# Minibinder variants against a Variovorax EFG domain protein

## The starting design

The starting design is a 67-residue minibinder that lays its second strand alongside a strand of its target, an elongation factor EFG domain-containing protein from Variovorax. All structures and binding effects here are computed estimates, and none has been measured.

Target: MFAEDPLIKYPLRQSLLPGAEGLAVFAQRGPVDWLSRPDQYMFICEGRGGRIYAANEVALEEAQQLIRDAHGDQVVSRDPEIHTFVDPELDALVEPIMFLRLKSPRAYATVLRDELDRRRADVREEDLQRHDVVIRAEVRLADLMGYAKAALQMSNGSAVIWNWLLRYGMA

Starting binder: NDDDDGEPVEFTLRLRRRDDPAIRLLAEVLVRSPRALARVVAWVRREGFDVRFEDEPAARAYLARAR

Computed backbone of the complex, before any changes:
């Protein structure tokens, strides 16, 4: 739909506002290179505030931490929002569909898979290796929110997750 | 080509799923008539979302042009 939008690869977005004495943080308009890692996230100032554009939830959390470290109380965050589109000719909501690759010790395979199923993930592959499991899945970003933290908790800190935007699709 | 003369108008919707209201979606909608906007809003509500416009006064004024 919006193929020429350079920000379309960042489906998770969070508005930032100046806190007390925070207006200087947003003085320049446009991308802020020292706060940005374009493969994962960008911070863009809009004059009276700014926005984090993130490729996934882990990237958003990294960007949030960087901004807290750099600016502390000078920046106030709104809740994160998932970027979507409505096609009025199709009457269809088009949402970010994420690809997920999970690696974990085999002992946690069932609990990690059950949580993906609960989140309505389309599990494409479950590869049981000698000591590990690798799960590959497609899942709506809306249903993936919070999974990285849950997976770490369920796996006693041992799960590793990679995920990236695959496409925008209908639910 | 809807009832209006040509120029598309963009609206931003803030959506919350009724079955998971913690998840927030921001939906871009490009329409060419007030009737199209009304139809989109009705469809989104039927699909289980609570809908608010980013700019409520602009949306209200635009929708008032519908017949």
């Amino acid at each position: 739909m919006f193929a020429e939008d350079p920000l379309i690869k960042y489906p998770l977005r969070q508005s930032l506002l100046p806190g007390a004495e925070g207006l200087a943080v947003f003085a320049q308009r446009g991308p802020v290179d020292w706060l940005s890692r374009p493969d994962q996230y960008m911070f863009i100032c809009e004059g009276r505030g700014g926005r984090i554009y993130a490729a996934n939830e882990v990237a958003l959390e990294e960007a949030q931490q960087l901004i807290r470290d750099a600016h502390g109380d000078q920046v106030v965050s709104r809740d994160p929002e998932i970027h979507t589109f409505v096609d009025p000719e199709l009457d269809a909501l088009v949402e970010p569909i994420m690809f997920l690759r999970l690696k974990s010790p085999r002992a946690y395979a069932t609990v990690l898979r059950d949580e993906l199923d609960r989140r309505r993930a389309d599990v494409r592959e479950e590869d049981l290796q000698r000591h590990d499991v690798v799960i590959r899945a497609e899942v709506r970003l809306a249903d993936l929110m919070g999974y990285a933290k849950a997976a770490l908790q369920m796996s006693n800190g041992s799960a590793v997750i990679w995920n990236w935007l695959l496409r925008y699709g209908m639910a | 080509n809807d009832d209006d003369d040509g120029e598309p108008v963009e609206f931003t919707l803030r959506l919350r799923r009724r079955d998971d209201p913690a998840i927030r979606l921001l939906a871009e909608v490009l329409v060419r008539s007030p009737r199209a906007l009304a139809r989109v809003v009705a469809w989104v509500r039927r699909e289980g979302f609570d809908v608010r416009f980013e700019d409520e006064p602009a949306a209200r004024a635009y929708l008032a042009r519908a017949r």

Binder Arg24, Leu26 and Glu28 make backbone hydrogen bonds with target Ile82, Thr84 and Val86. Binder Arg14, Arg17 and Arg24 form salt bridges with target Glu81, Asp143 and Asp79, respectively. From the binder's first helix, Val40 and Trp43 rest against the target between Val86 and Leu93.

## Round 1: Leu25Phe

Problem: How does an aromatic ring fare in the binder's second strand?

Solution: Leu25Phe ranks far worse. Leucine lies against target Ile82 and Thr84, while the variant has no reliable placement. The rigid ring may fit poorly there.

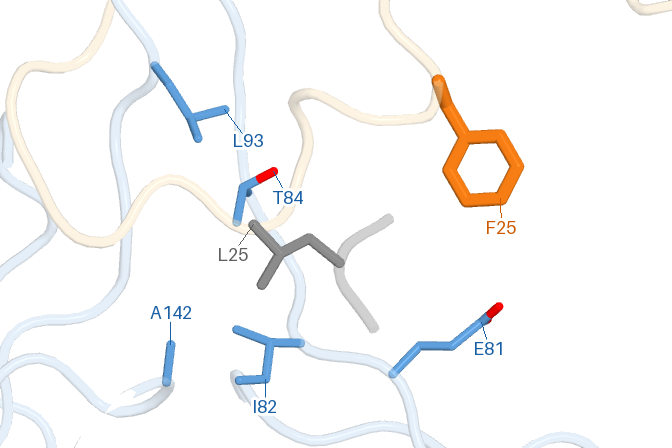
Leu25Phe overlaid on the earlier pose (old side chain gray, new orange), with target residues including Ile82 and Thr84 in blue. Each close-up shows one of several predicted models, with close polar atoms joined by dashes; the text counts only contacts that most of the models share.

## Round 2: Leu26Pro + Ala27Thr

Problem: What do proline and threonine do in that strand?

Solution: Leu26Pro + Ala27Thr brings a large predicted loss. Originally, Leu26 bonds to the backbone of target Ile82 and Thr84, and binder Ala27 touches that threonine. The new pose is uncertain. Proline lacks a backbone NH and plausibly disrupts strand pairing, though neither edit is tested alone.

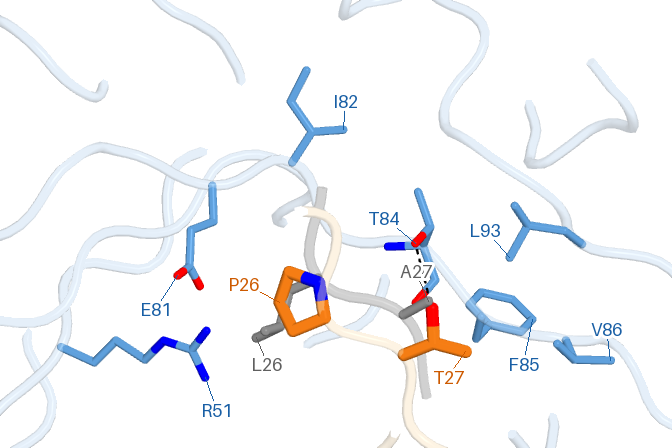
Leu26Pro + Ala27Thr beside target Ile82 and Thr84.

## Round 3: Arg39Trp

Problem: Does tryptophan suit the binder helix at the interface's edge?

Solution: Arg39Trp is predicted to bind far worse. Arginine only grazes target Pro88 and Asp91, and the variant cannot be placed reliably. Such faint contacts do not explain the loss.

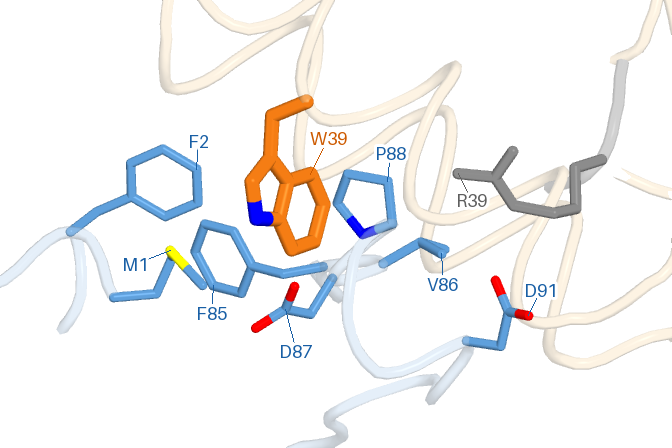
Arg39Trp overlaid on the earlier pose, near target Pro88 and Asp91.

## Round 4: Arg39Tyr

Problem: What about a smaller, more polar ring there?

Solution: Arg39Tyr also ranks far worse, with an uncertain pose. Both rings remove a positive charge near target Asp91, so electrostatics may matter.

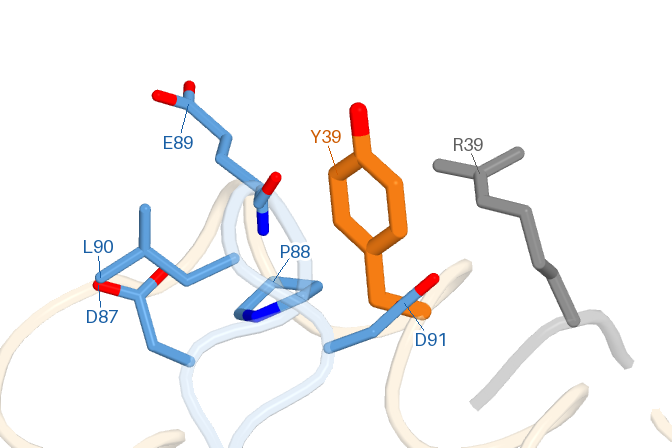
Arg39Tyr overlaid on the earlier pose, near target Pro88, Glu89 and Asp91.

## Round 5: Arg24Phe + Ala27Leu

Problem: What follows from making the binder's loop and strand more hydrophobic?

Solution: A large predicted loss follows Arg24Phe + Ala27Leu, and no dependable pose emerges. Phenylalanine cannot keep the salt bridge to target Asp79, and leucine may crowd target Thr84. Either could be responsible.

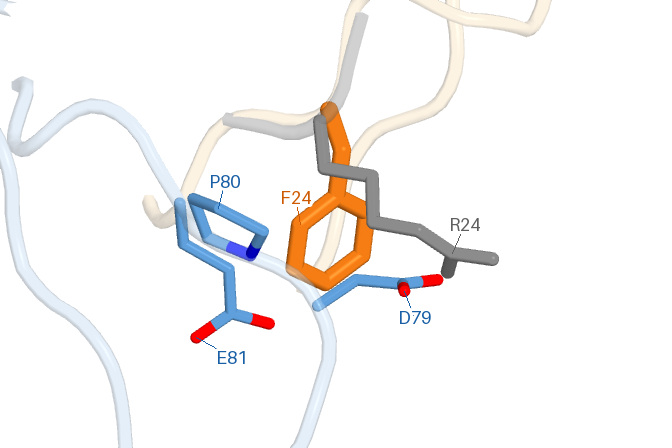
Arg24Phe overlaid on the earlier pose, beside target Asp79 and Glu81.

## Round 6: Arg24Lys

Problem: Can lysine stand in for this arginine?

Solution: Arg24Lys ranks far worse, and its placement is unclear. Arginine lies along target Asp79 and Glu81, pairing with the former. Lysine keeps the charge, so arginine's reach and flat guanidinium group probably matter.

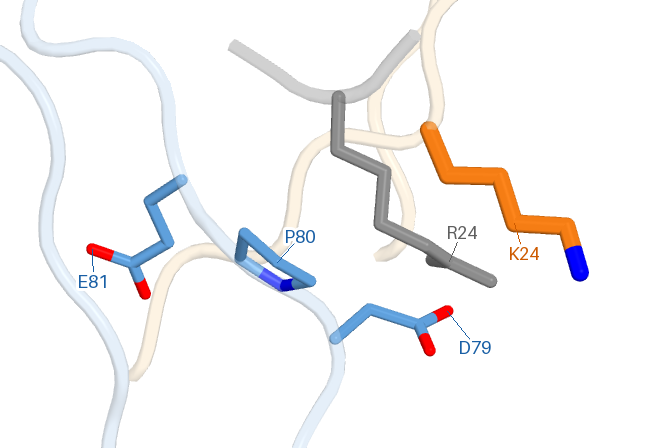
Arg24Lys beside target Asp79, Pro80 and Glu81.

## Round 7: Ile23Tyr

Problem: How does tyrosine fare at the neighboring loop position?

Solution: Ile23Tyr is predicted to bind worse. Isoleucine covers target Ala142 and Met145, a nonpolar patch that may not suit a larger, polar ring. The variant's pose is too uncertain to tell.

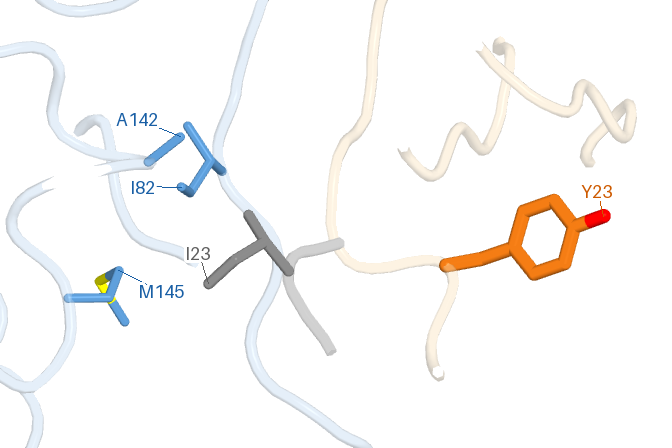
Ile23Tyr overlaid on the earlier pose, near target Ala142 and Met145.

## Round 8: Val40Ile

Problem: What does one extra carbon do in the binder helix?

Solution: Val40Ile gives a predicted loss. Valine sits against target Val86 and Pro88, where space may be tight, and the variant has no trustworthy pose. The start remains the running best.

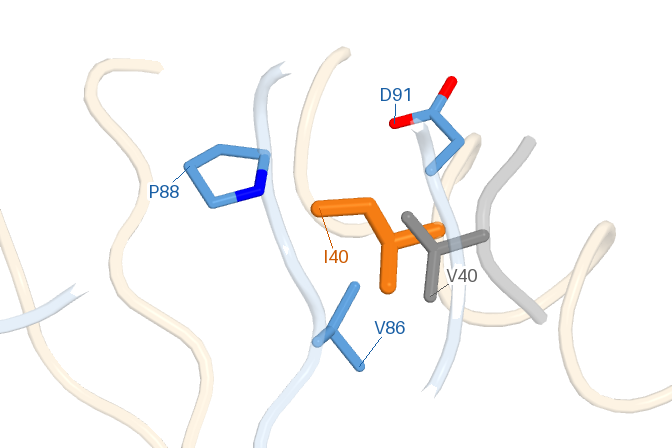
Val40Ile beside target Val86 and Pro88.

## Round 9: Leu30Phe

Problem: Does phenylalanine suit a position farther along the second strand?

Solution: Leu30Phe ranks better and becomes the running best. Leucine only brushes target Pro88, whereas the ring meets target Phe2. Binder Trp43 also gains contact with target Val86. The added nonpolar packing probably helps.

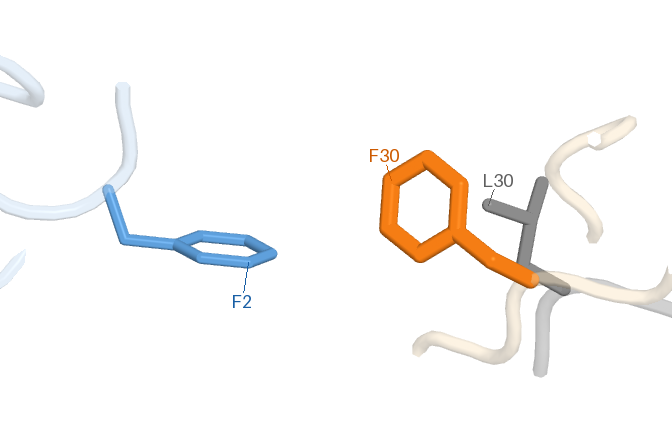
Leu30Phe beside target Phe2.

## Round 10: Leu26Trp

Problem: With Phe30 carried forward, how does tryptophan fare at binder position 26?

Solution: Leu26Trp is predicted to bind far worse. Leucine touches target Glu81 within the paired strands, while the variant finds no convincing placement. The bulky double ring may disturb that pairing.

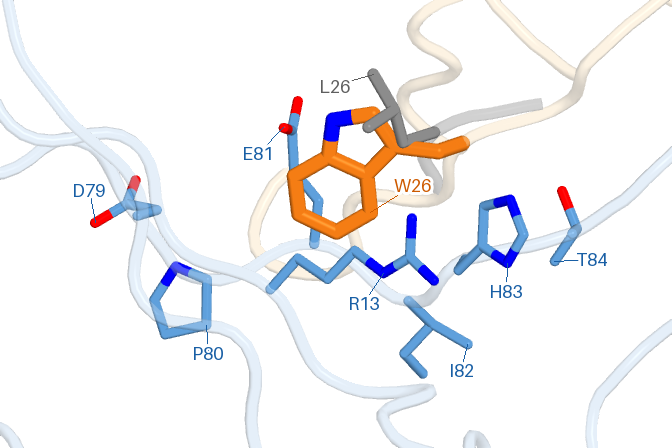
Leu26Trp overlaid on the earlier pose, near target Arg13, Glu81 and His83.

## Round 11: Ala36Arg + Trp43Met

Problem: What happens when the helix gains a charge and trades a ring for a flexible chain?

Solution: Ala36Arg + Trp43Met yields a predicted gain, and both edits join the running best. Ala36 has no steady partner, but Arg36 forms a salt bridge with target Asp91. Of tryptophan's contacts with target Val86, Asp91, Ala92 and Leu93, methionine keeps only Ala92. Elsewhere, binder Leu15 reaches target Leu93, and binder Arg17 regains its bridge to target Asp143. The charge pairs may outweigh the lost packing, but neither edit can be credited alone.

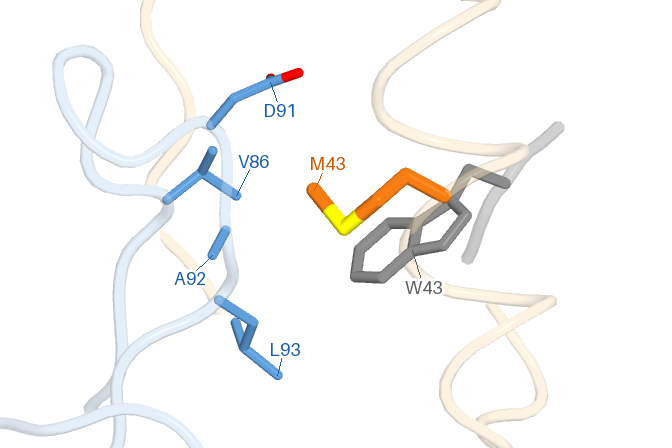
Trp43Met beside target Val86, Asp91, Ala92 and Leu93.

## Round 12: Phe49Leu

Problem: Can leucine replace the ring in the binder's third strand?

Solution: Phe49Leu ranks worse. Phenylalanine rests on target Leu93, which the shorter leucine hardly reaches. Binder Glu28 and Val29 also lose contacts with target Val86, suggesting that the ring helps seat this side of the interface.

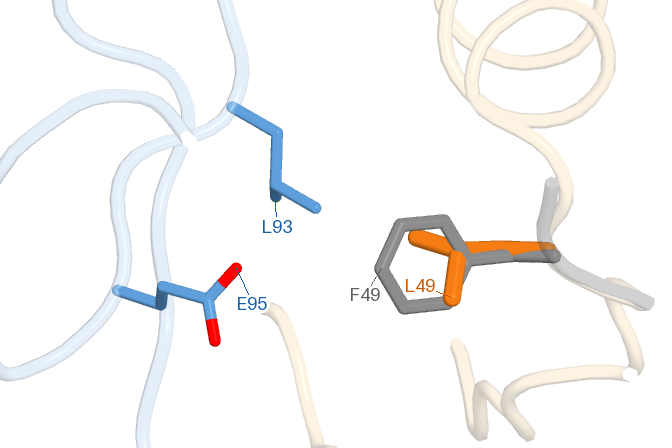
Phe49Leu near target Leu93 and Glu95.

## Round 13: Leu25Tyr + Glu28Thr

Problem: How do tyrosine and threonine fare together in the second strand?

Solution: The result of Leu25Tyr + Glu28Thr is a predicted loss. Tyrosine keeps target Thr84, trades target Glu95 for Ile82 and Ala142, and hydrogen-bonds to target Arg140. Threonine gives up target His83 and the backbone bond to Val86, while binder Arg17 loses its salt bridge. These losses may outweigh the new contacts, though each edit's share is unknown.

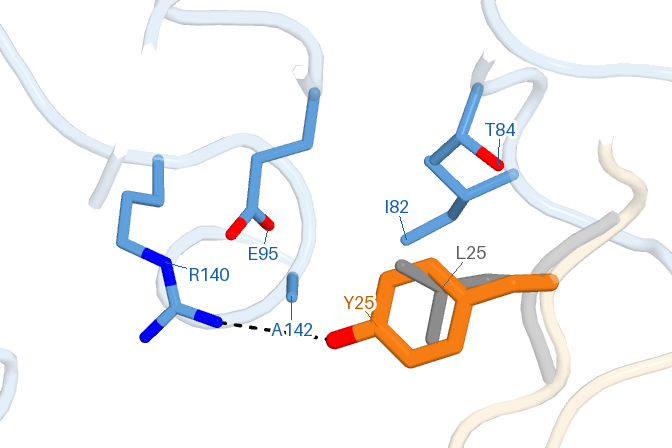
Leu25Tyr among target Ile82, Thr84, Arg140 and Ala142.

## Round 14: Arg17Thr

Problem: Binder Arg17 sits near both positive and negative target charges, so what does a neutral residue do?

Solution: Arg17Thr ranks far worse. Threonine avoids the like charge of target Arg120 but forfeits the bridge to target Asp143 and finds no lasting partner. Binder Glu28, Val29 and Val40 also lose contacts with target Val86. The bridge apparently matters more than the repulsion.

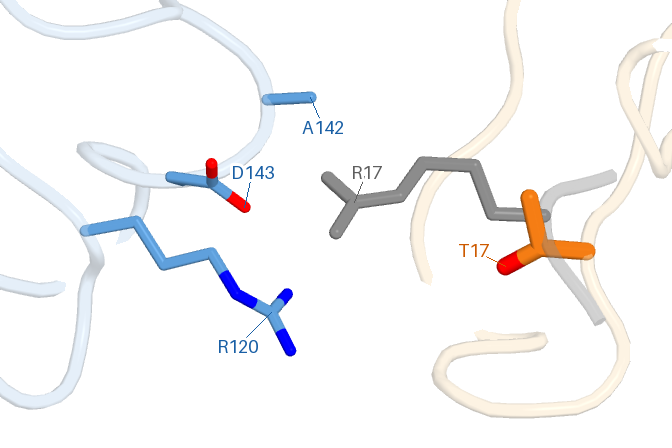
Arg17Thr near target Arg120 and Asp143.

## Round 15: Val29Asp

Problem: Does a negative charge suit binder position 29?

Solution: Val29Asp produces a large predicted loss. Valine lies against target Val86, which aspartate only skims. Binder Glu28 gains a salt bridge to target Arg51 but loses its backbone bonds to the target. A carboxylate is probably costly beside this nonpolar surface.

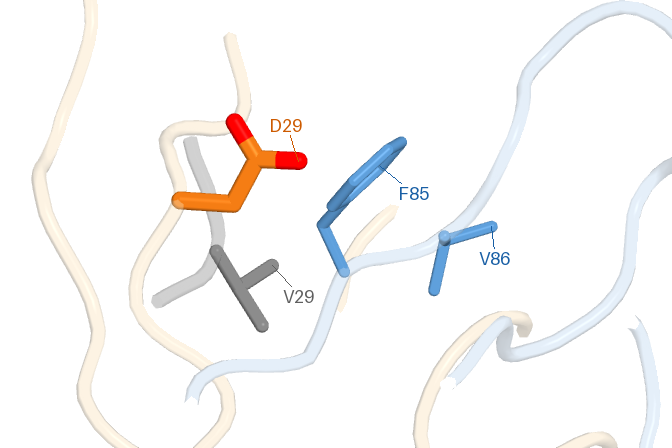
Val29Asp near target Phe85 and Val86, with the old binder overlaid on the new pose.

## Round 16: Leu26Tyr

Problem: How does tyrosine compare with leucine at binder position 26?

Solution: Leu26Tyr is predicted to bind better and becomes the running best. Tyrosine keeps leucine's backbone bonds and its contact with target Glu81, adds packing against target Arg13, Ile82 and His83, and hydrogen-bonds to that arginine. This seems to offset binder Glu28 losing its backbone bonds. A single ring with a hydroxyl may fit where tryptophan cannot, although tryptophan is tested on an earlier design.

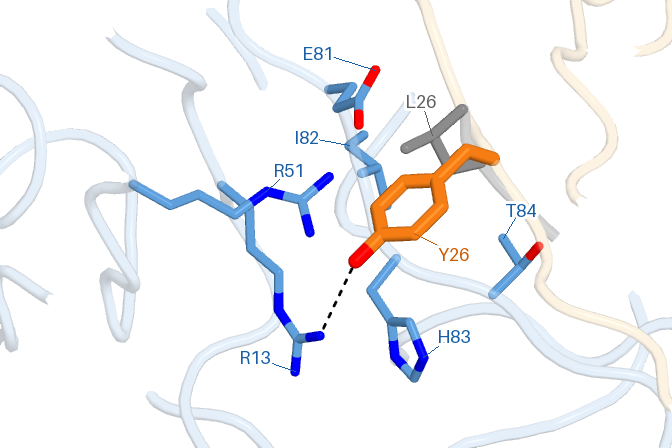
Leu26Tyr among target Arg13, Glu81, Ile82 and His83.

## Round 17: Ala27His + Phe49Met

Problem: What comes of adding a ring to the second strand and removing one from the third?

Solution: Ala27His + Phe49Met ranks far worse. Alanine makes only glancing contacts, whereas histidine bonds to the backbone of target Thr84 and meets Phe85 and Val86. However, methionine scarcely reaches target Leu93, and binder Leu15 loses it too. Uncovering that residue may contribute, as with Phe49Leu, but the edits are not separated.

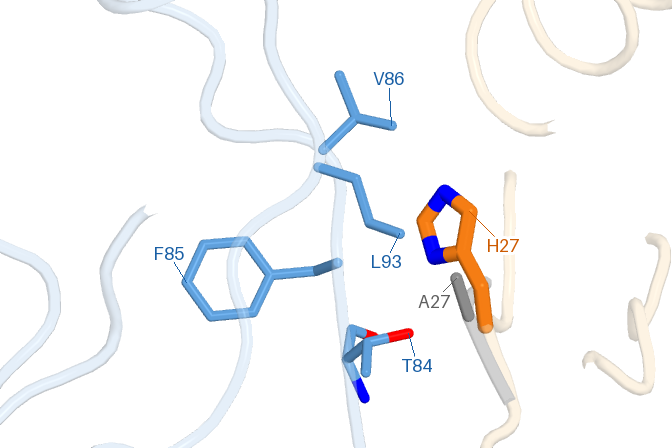
Ala27His beside target Thr84, Phe85 and Val86.

## What this target wants

The overall best carries Leu26Tyr + Leu30Phe + Ala36Arg + Trp43Met. It ranks far better than the start, and its interface is predicted with confidence.

Final binder: NDDDDGEPVEFTLRLRRRDDPAIRLYAEVFVRSPRRLARVVAMVRREGFDVRFEDEPAARAYLARAR

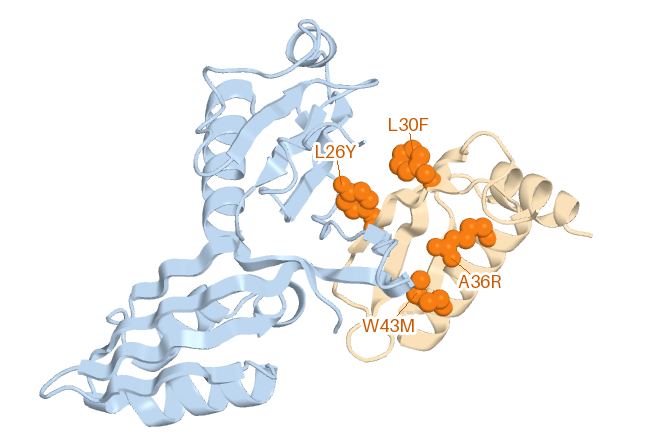
The final complex, with the target pale blue, the binder pale orange and side chains that differ from the start as orange spheres.

The predictions favor a binder backbone paired with target Ile82 and Thr84, with leucine at binder position 25 and tyrosine at 26 reaching target Arg13. They favor arginines at binder positions 17 and 24, facing target Asp143 and Asp79. Binder Arg14 and Arg36 add bridges to target Glu81 and Asp91, though neither is tested alone.

For nonpolar packing, they prefer binder Ile23 on target Ala142 and Met145, and binder Phe49 on target Leu93. Binder Phe30, Val29, Val40 and Arg39 also outrank their alternatives, although they are not among the final design's main contacts.

The predictions argue against proline in the paired strand, and against lysine at binder position 24, tryptophan at 26, aspartate at 29, isoleucine at 40 and aromatic rings at 23, 25 or 39.